Client: The surface in question is on a nucleotidyltransferase domain-containing protein from Bacteria. The binder, a nanobody, lies across a polar, lysine-bearing helix near the target's start, the turn after a second helix, and a strand near the target's end. These are the two chains, each numbered sequentially from its first residue.

Target sequence: MIKQKYQKELNKLSKQIIENYKPEKIILFGSLANGKIGEDSDIDLLVVKNTKKDYWQRVKDISKAIGNISIDVPKDIINITPKELKHRLSIGDYFVKDIINHGKVIYEKH

Starting nanobody sequence: EVQLVESGGGLVQAGGSLRLSCVASGITYRFYVAAWYRQPPGNERDWVATILDDDTFYADSVKGRFTVSRDNAKNTLYLQMNSLEPEDTATYYCWDVEFFIWGQGTLVTVSS

The two are predicted to dock like this:
């Protein structure tokens, strides 16, 4: 029951991002990626897009891409460029390494 | 406890076709958000395709050759693989957002 709700919300959120933001990659991480869904679970997405816009401009663009759809569960959307991703990995960012190693790619363009 | 079981792999010549199956054992289950991955020998697991309800998305390397589908009456997710190339050789895994354990996978070997 609770897992079906998260599946529907993940479907809606992912489609809006794919269609309107047009990223290169979306990686699901956190509890939904590893199947440990509880009452406090978030939809956790890492969204990778090659762009010269800074982080906050990308946050605004993603917010516009999601638009007015109702997402009934907590979500945590982290955005990054391929260059930033490579840099974070090179300096040993454990959070980013964990996402790459244990996350589930659900969409990749290219 | 439910597990995903992959099957349908085997040895096939280049240009051939295979259909892989993924079954949620012991339950009636509708695949809604699910994906296929593959792990070539000695390499990391790569994304192949995703189904989001009625929409499908594919890695560029397989687009036009592979098709994801499902049969809810059989509780089965499929990966139809056509025009197979030696580079498609890998162990194939299915994943569904409901389940958190990788199965054993099904080995596909494409000979030249």
């Amino acid at each position: 029951m609770i897992k079906q709700k998260y599946q529907k919300e993940l479907n809606k959120l992912s489609k809006q991002i794919i269609e309107n933001y047009k990223p290169e990659k979306i990686i699901l991480f956190g509890s939904l990626a590893n199947g440990k869904i509880g009452e406090d679970s978030d939809i956790d997405l890492l969204v990778v897009k090659n762009t010269k816009k800074d982080y906050w401009q990308r946050v605004k663009d993603i917010s516009k891409a999601i638009g007015n759809i109702s997402i009934d569960v907590p979500k945590d959307i982290i955005n990054i460029t391929p260059k930033e991703l490579k840099h974070r990995l090179s300096i040993g960012d454990y959070f980013v390494k964990d996402i790459i190693n244990h996350g589930k790619v659900i969409y990749e363009k290219h | 406890e439910v597990q995903l079981v992959e099957s349908g792999g085997g040895l096939v010549q280049a240009g051939g076709s295979l259909r892989l199956s993924c079954v949620a054992s012991g339950i009636t289950y509708r695949f809604y958000v699910a994906a296929w991955y593959r792990q070539p020998p000695g390499n990391e697991r790569d994304w192949v395709a995703t189904i989001l309800d009625d929409d499908t998305f594919y890695a560029d390397s397989v687009k036009g050759r592979f098709t994801v589908s499902r049969d809810n009456a059989k509780n089965t997710l499929y990966l139809q693989m056509n025009s197979l190339e030696p580079e498609d050789t890998a162990t194939y895994y299915c994943w569904d957002v409901e389940f958190f354990i990788w199965g054993q996978g099904t080995l596909v070997t494409v000979s030249s």

Client: Which contacts does the starting nanobody make, and how far can they be trusted?

Consultant: Structures and effects alike are computed, not measured: each effect comes from how well a structure prediction model rates the interface. In the starting model, CDR1 residue Y32 covers the target's Q7, K8 and N11, while CDR2 residue D55 forms a salt bridge with the target's K15. The binder's W47, T50 and W95 lie along the target's 104–108 strand, and F100 in CDR3 rests on the target's N34 and G35. This is the first parent sequence.

Client: Round one changes two CDR3 residues, D96->E and F100->W. Is the double variant predicted to strengthen or weaken binding to the target?

Consultant: Predicted to weaken it. In the parent sequence, D96 only grazes the target's Q7, while F100 sits against N34 and G35. The variant's pose is too uncertain to show what replaces those contacts. Tryptophan is bulkier than phenylalanine, so crowding is a possible reason, but the two effects can't be separated. The parent sequence stays.

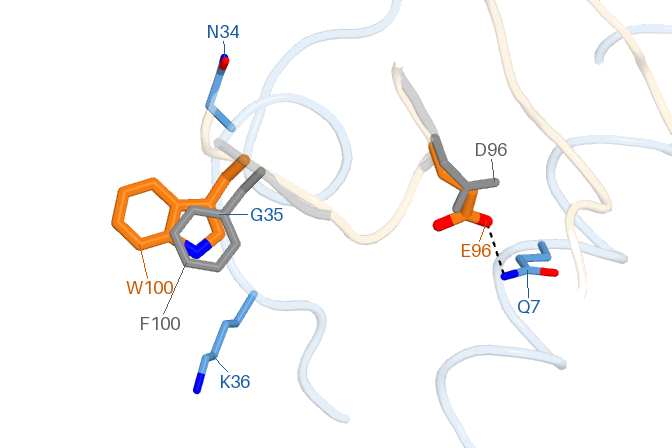
Close-up of F100->W and D96->E near the target's Q7, N34, G35 and K36, with the old side chains gray, the new ones orange and the target's residues blue. Only one of the repeated predictions is pictured each time, with dashes for its possible hydrogen bonds; the discussion ignores those that don't recur across predictions.

Client: The next round pairs Y29->H in CDR1 with Y58->S in CDR2. Is the interaction with the target likely to be reinforced by these substitutions?

Consultant: No, likely undermined. Y29 hydrogen-bonds to the target's Q7, and Y58 lightly touches E108. Both substitutions shrink an aromatic side chain, which may cost contact area, but the variant's placement is not reliable enough to confirm it. Neither substitution is kept.

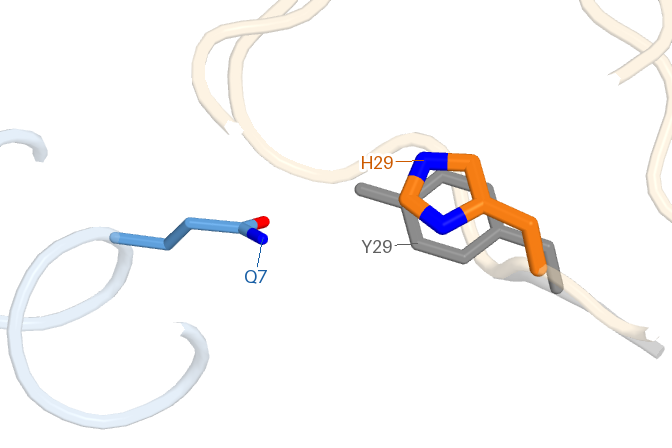
Close-up of Y29->H near the target's Q7.

Client: Now D53->P in CDR2 together with F100->L in CDR3. Does the pair bring about stronger binding than that of the parent sequence?

Consultant: No, predicted binding weakens by a large margin. D53 has only slight contact with the target's N11 and K15; F100 has the firmer place, against N34 and G35. Leucine loses the aromatic ring and proline stiffens the backbone, so either could contribute. With no dependable pose for the variant, the blame can't be divided. The parent sequence is unchanged.

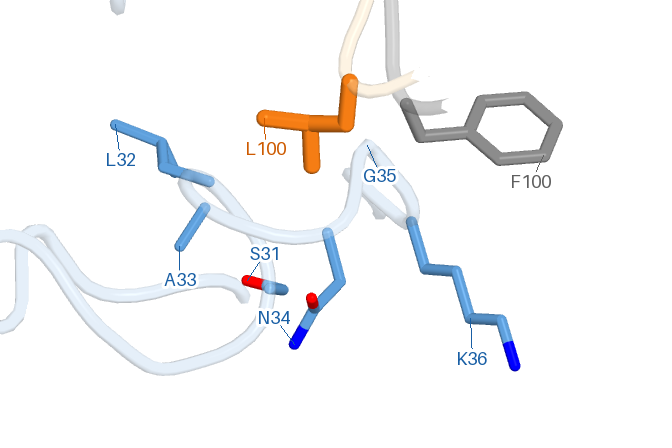
Close-up of F100->L, with the variant laid onto the earlier design's pose, near the target's S31, L32, A33, N34, G35 and K36.

Client: This round makes two CDR3 substitutions, E98->G and F100->R. Is binding gained or reduced with them?

Consultant: Gained, and by a large margin in the prediction. E98 had touched the target's K3 and hydrogen-bonded to Q7. G98 gives those up and instead forms a backbone-to-backbone hydrogen bond with I2. R100 trades F100's contacts with N34 and G35 for contacts with I2, L32 and I37, plus hydrogen bonds to the backbone of S31 and G35. A likely reason is that arginine is long and polar, so it can make hydrogen bonds that phenylalanine's side chain cannot. The pair was tested together, so neither substitution earns sole credit. Both carry forward into a new parent sequence.

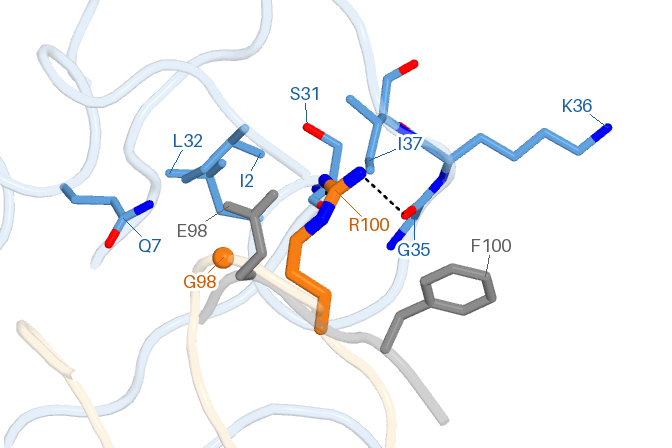
Close-up of F100->R and E98->G near the target's I2, Q7, S31, L32, G35, K36 and I37.

Client: On that new parent sequence, take D53->N in CDR2 and V97->P in CDR3. Is the double variant a stronger binder?

Consultant: No, it's predicted to be a much weaker binder. V97 now nestles against the target's I2, Q7 and L10, whereas D53 still makes only slight contact with N11 and K15. Proline restricts the backbone and may disturb the CDR3 loop, though the variant has no trustworthy pose to test that idea. The asparagine change could also matter. Both are dropped.

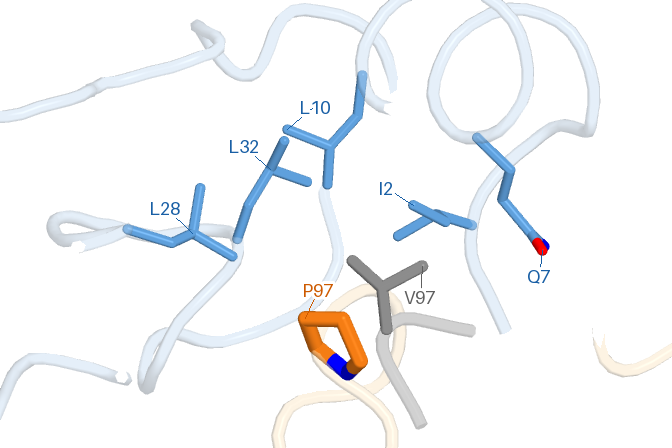
Close-up of V97->P, with the variant laid onto the earlier design's pose, near the target's I2, Q7, L10, L28 and L32.

Client: A single substitution this time: V33->L in CDR1. Describe its binding consequence.

Consultant: Decline, and a large one by prediction. V33 touches the target's L10 and N11; L33 keeps L10 but swaps N11 for I106. Around it, Y32 loses both its contact and its hydrogen bond with N11, and L52 loses its backbone hydrogen bond to K15. A new salt bridge between D53 and K15 doesn't make up for this. Leucine's extra bulk probably shifts its neighbors. V33 remains.

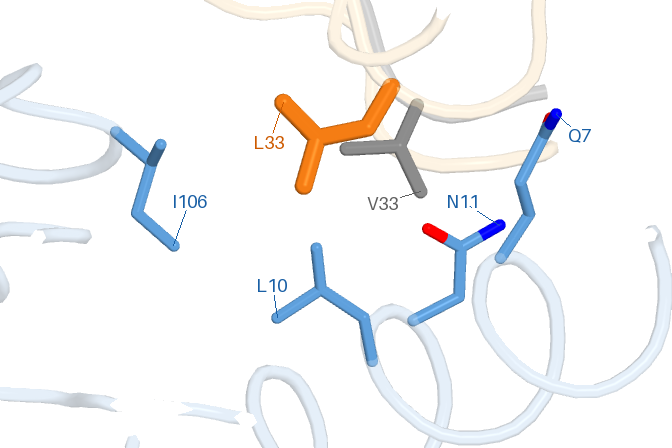
Close-up of V33->L near the target's Q7, L10, N11 and I106.

Client: Next to it in CDR1, consider Y32->S. Is this variant predicted to strengthen or weaken binding to the target?

Consultant: Predicted to weaken it. Y32 lies over the target's Q7, K8 and N11 and hydrogen-bonds to N11. S32 still hydrogen-bonds to N11, through both side chain and backbone, but no longer covers that patch. The loss of the large aromatic surface is the likely reason. R100 also loses its contact with I2 and its hydrogen bond to S31's backbone. Y32 stays in the parent sequence.

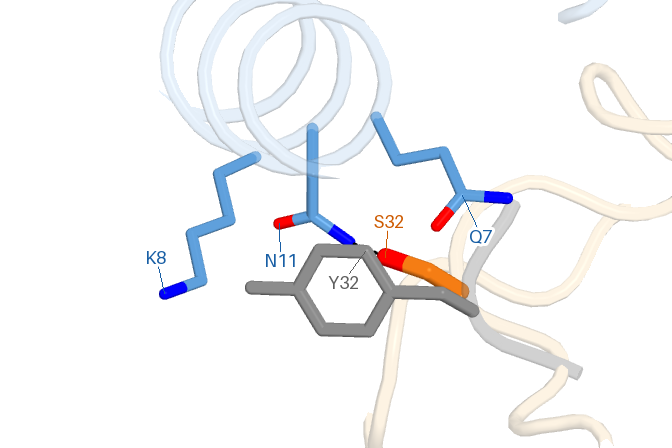
Close-up of Y32->S near the target's Q7, K8 and N11.

Client: Still in CDR1, what about R30->D? Is the interaction with the target likely to be reinforced by it?

Consultant: Yes, likely reinforced. Neither R30 nor D30 has a steady contact with the target, so direct contacts don't explain the gain. Elsewhere, D96 gains a hydrogen bond to Q7 and V97 reaches L32, while Y29, V33 and L52 each lose a contact. One plausible reason is charge: the nearby target surface carries several lysines, and this swaps a positive side chain for a negative one. D30 joins the parent sequence.

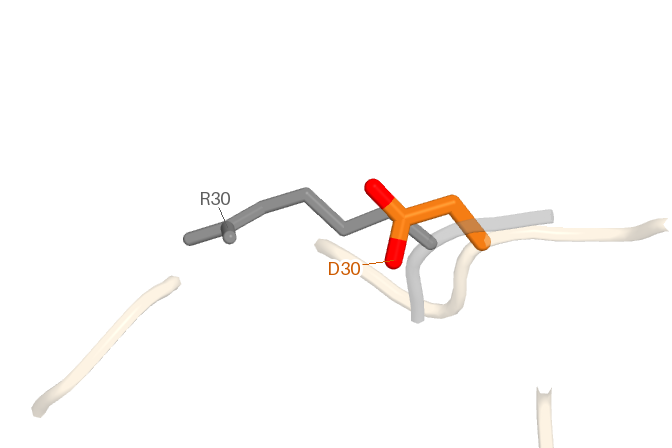
Close-up of R30->D, where no target residue is close enough to be drawn.

Client: Back to CDR3, with F99->S and R100->H. Does this pair bring about stronger binding than that of the parent sequence?

Consultant: Yes, stronger binding is predicted. F99 made only slight contact with the target's K3, A33 and N34, and S99 is just as lightly placed near A33, N34 and K104. R100 had settled against N34 and G35; H100 keeps N34. Nearby, W95 gains a hydrogen bond to A33's backbone and contact with I106, though D96 loses its hydrogen bond to Q7. The firmer seating of W95 may be part of the gain, but which substitution brings it about is unclear. Both become part of the parent sequence.

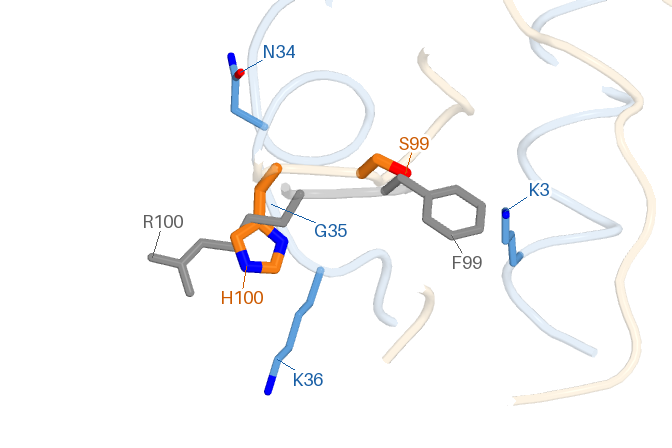
Close-up of R100->H and F99->S near the target's K3, N34, G35 and K36.

Client: From there, try G98->I and H100->S, both in CDR3. Is binding gained or reduced with them?

Consultant: Reduced, according to the prediction. G98 now forms a backbone-to-backbone hydrogen bond with the target's L32. I98 loses it and leans on K3 instead. S100 has only slight contact with N34 and G35, where H100 sat firmly on N34. The parent sequence's salt bridge between D96 and K3 also disappears, as does W95's hydrogen bond to A33's backbone. Isoleucine's bulk may push the loop out of place, but serine's smaller size could contribute too. G98 and H100 are retained.

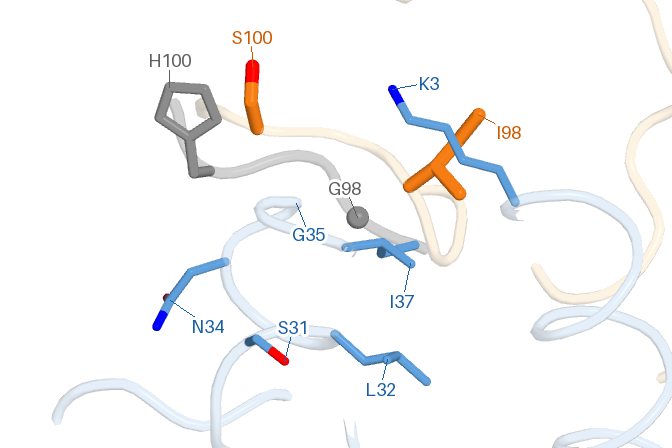
Close-up of G98->I and H100->S near the target's K3, S31, L32, N34, G35 and I37.

Client: Suppose G98->I is paired with W95->Y instead, again in CDR3. Is that variant a stronger binder?

Consultant: No, it's predicted to be a far weaker binder. W95 contacts the target's L28, K104 and I106 and hydrogen-bonds to A33's backbone, while G98 bonds to L32 through its backbone. The variant has no clear pose from which to read replacements. Tyrosine's smaller ring system may fill the space less well, but isoleucine at 98 is a second suspect. The parent sequence keeps W95 and G98.

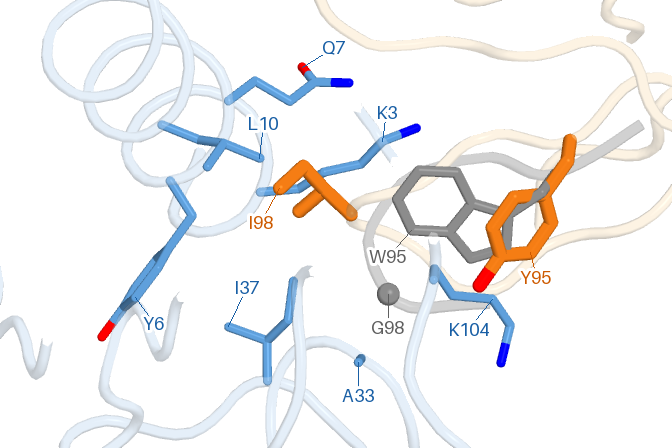
Close-up of G98->I and W95->Y near the target's K3, Y6, Q7, L10, A33, I37 and K104.

Client: Now Y32->D in CDR1 with S99->L in CDR3. Describe the binding consequence of the double variant.

Consultant: Decline, again a large one in the prediction. Y32 still covers the target's Q7, K8 and N11 and hydrogen-bonds to N11; S99 contributes little direct contact. Aspartate offers a charge but none of tyrosine's aromatic surface, which is a likely cost. The variant's position is too poorly defined to check this, and leucine at 99 may share the blame. Neither change is adopted.

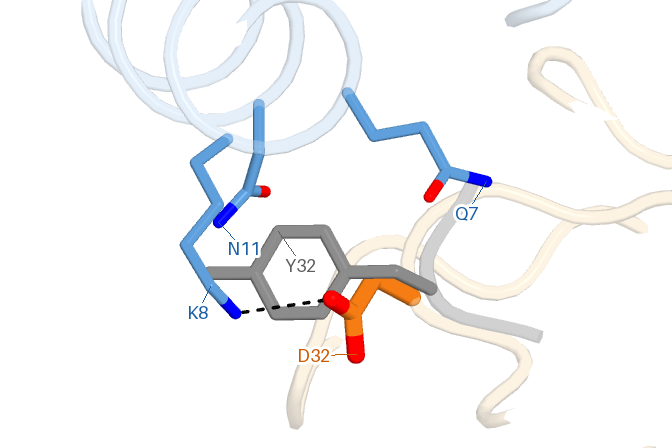
Close-up of Y32->D near the target's Q7, K8 and N11.

Client: The same CDR1 position can be tested alone with Y32->E. Is this variant predicted to strengthen or weaken binding to the target?

Consultant: Predicted to weaken it, strongly. E32 keeps contact with the target's Q7 but loses K8 and N11, including the hydrogen bond to N11. D30 gains a backbone hydrogen bond to Q7, which is not enough to compensate. Here the loss belongs to position 32 alone: a negative charge near K8 apparently can't replace the tyrosine ring. Y32 stands.

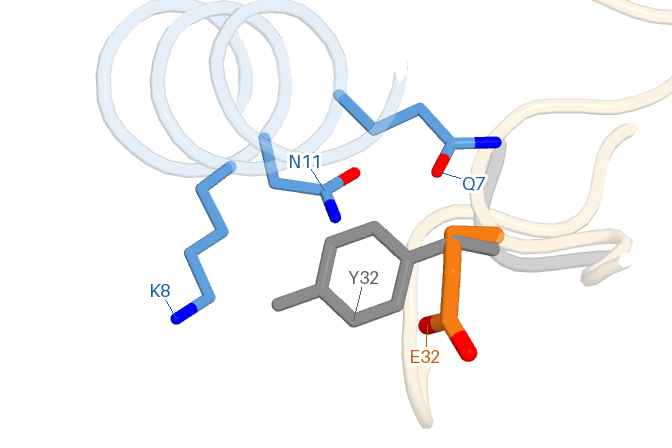
Close-up of Y32->E near the target's Q7, K8 and N11.

Client: What if the ring is kept, with Y32->F in CDR1, alongside D55->M in CDR2? Is the interaction with the target likely to be reinforced?

Consultant: No, likely undermined, and badly. F32 still covers the target's Q7 and K8 but loses N11 and the hydrogen bond to it. M55 still touches K15 but, being uncharged, cannot keep D55's salt bridge. D53 picks up a salt bridge with K15, yet L52 loses its backbone hydrogen bond there. Both substitutions remove a polar interaction, and their shares can't be told apart. The parent sequence keeps Y32 and D55.

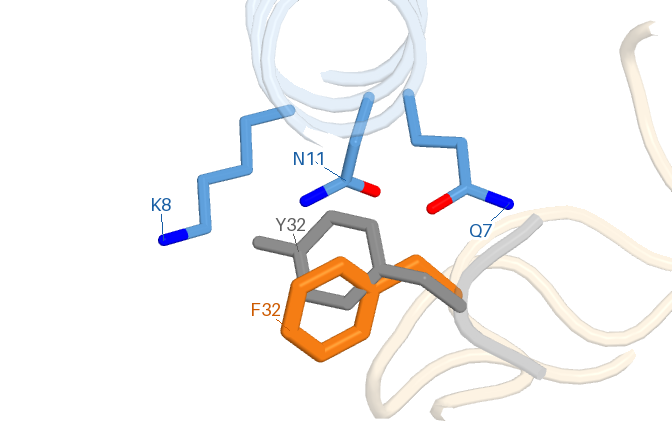
Close-up of Y32->F near the target's Q7, K8 and N11.

Client: Near the start of CDR1, consider I27->F. Does it bring about stronger binding than that of the parent sequence?

Consultant: No; predicted binding matches the parent sequence. Neither I27 nor F27 has a steady contact with the target, which fits the lack of effect. With no gain to carry forward, I27 remains.

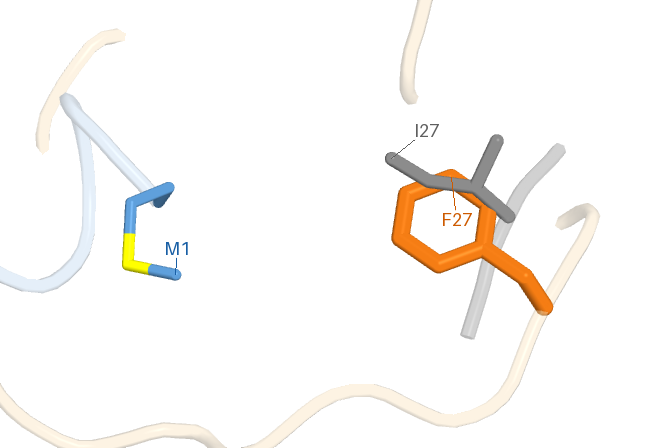
Close-up of I27->F near the target's M1.

Client: Two more CDR1 residues, Y29->S and V33->F. Is binding gained or reduced with this pair?

Consultant: Reduced, by a large margin in the prediction. Y29 now touches and hydrogen-bonds to the target's K3, while V33 rests on Q7. Serine is much smaller than tyrosine, and phenylalanine is much bulkier than valine, so lost reach and crowding are both plausible. The variant lacks a dependable pose, leaving the two unresolved. Y29 and V33 are kept.

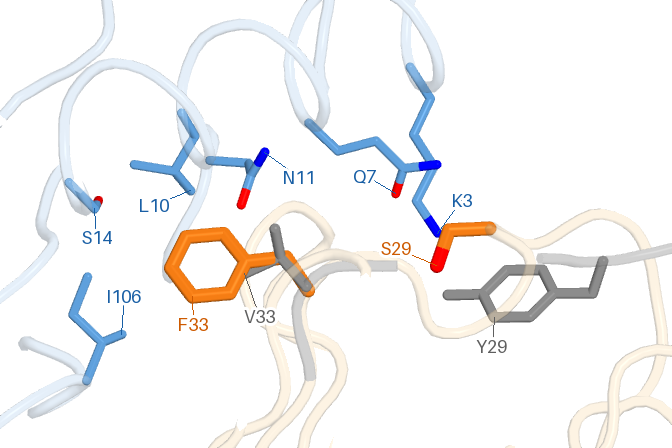
Close-up of V33->F and Y29->S, with the variant laid onto the earlier design's pose, near the target's K3, Q7, L10, N11, S14 and I106.

Client: In CDR2, take D55->F with Y58->R. Is this variant a stronger binder?

Consultant: No, it's predicted to be a much weaker binder. F55 still contacts the target's K15, but the salt bridge is gone, since phenylalanine has no charge. R58 has slight contact with E108 and H110, where Y58 only brushed E108. L52 also loses its backbone hydrogen bond to K15. The missing charge pair is a likely factor, though arginine's share is unknown. Neither substitution is carried forward.

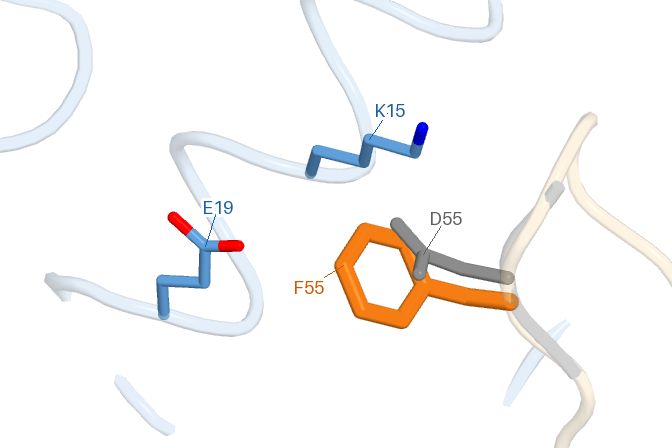
Close-up of D55->F near the target's K15 and E19.

Client: Which sequence stands as the overall best?

Consultant: The parent sequence that took on S99 and H100. It differs from the start by R30->D, E98->G, F99->S and F100->H, and its predicted binding is far stronger than the starting design's.

Final nanobody sequence: EVQLVESGGGLVQAGGSLRLSCVASGITYDFYVAAWYRQPPGNERDWVATILDDDTFYADSVKGRFTVSRDNAKNTLYLQMNSLEPEDTATYYCWDVGSHIWGQGTLVTVSS

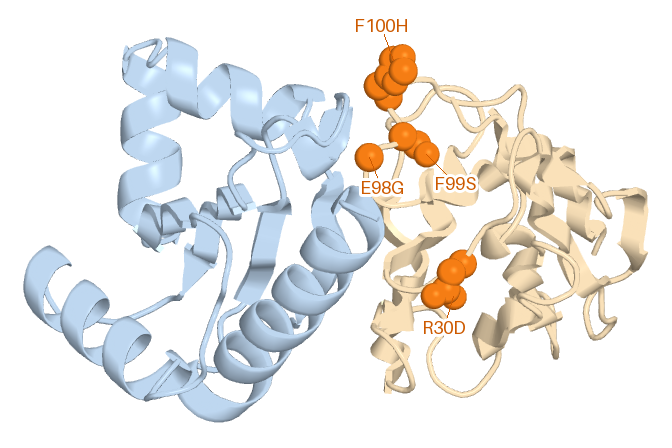
The whole final complex, with the target pale blue, the binder pale orange and the side chains that differ from the start shown as orange spheres.

Client: What, then, does this target want from a binder?

Consultant: The predictions favor a tyrosine at 32, where both ring and hydroxyl seem to count: serine and glutamate each lose ground alone, and aspartate and phenylalanine do so in pairs. They favor a compact valine at 33, since leucine alone is costly there. At 55 they favor a negative charge facing the target's K15; methionine and phenylalanine touch that lysine but lose the salt bridge, though both were tested in pairs.

In CDR3, the evidence favors W95 against the 104–106 strand, glycine at 98 for its backbone hydrogen bond, and a polar side chain with some reach at 100, such as arginine or histidine. All three rest on paired substitutions, so they are less certain. Aspartate at 30 helps on its own, without a steady contact to explain it. W47, T50 and F57 also line the modelled interface, but no round tests them.

What to avoid is bulk at 33, loss of the ring at 32 and, more tentatively, isoleucine at 98, uncharged residues at 55 and proline at 53 or 97. A substitution that keeps a contact can still lose the interaction that matters.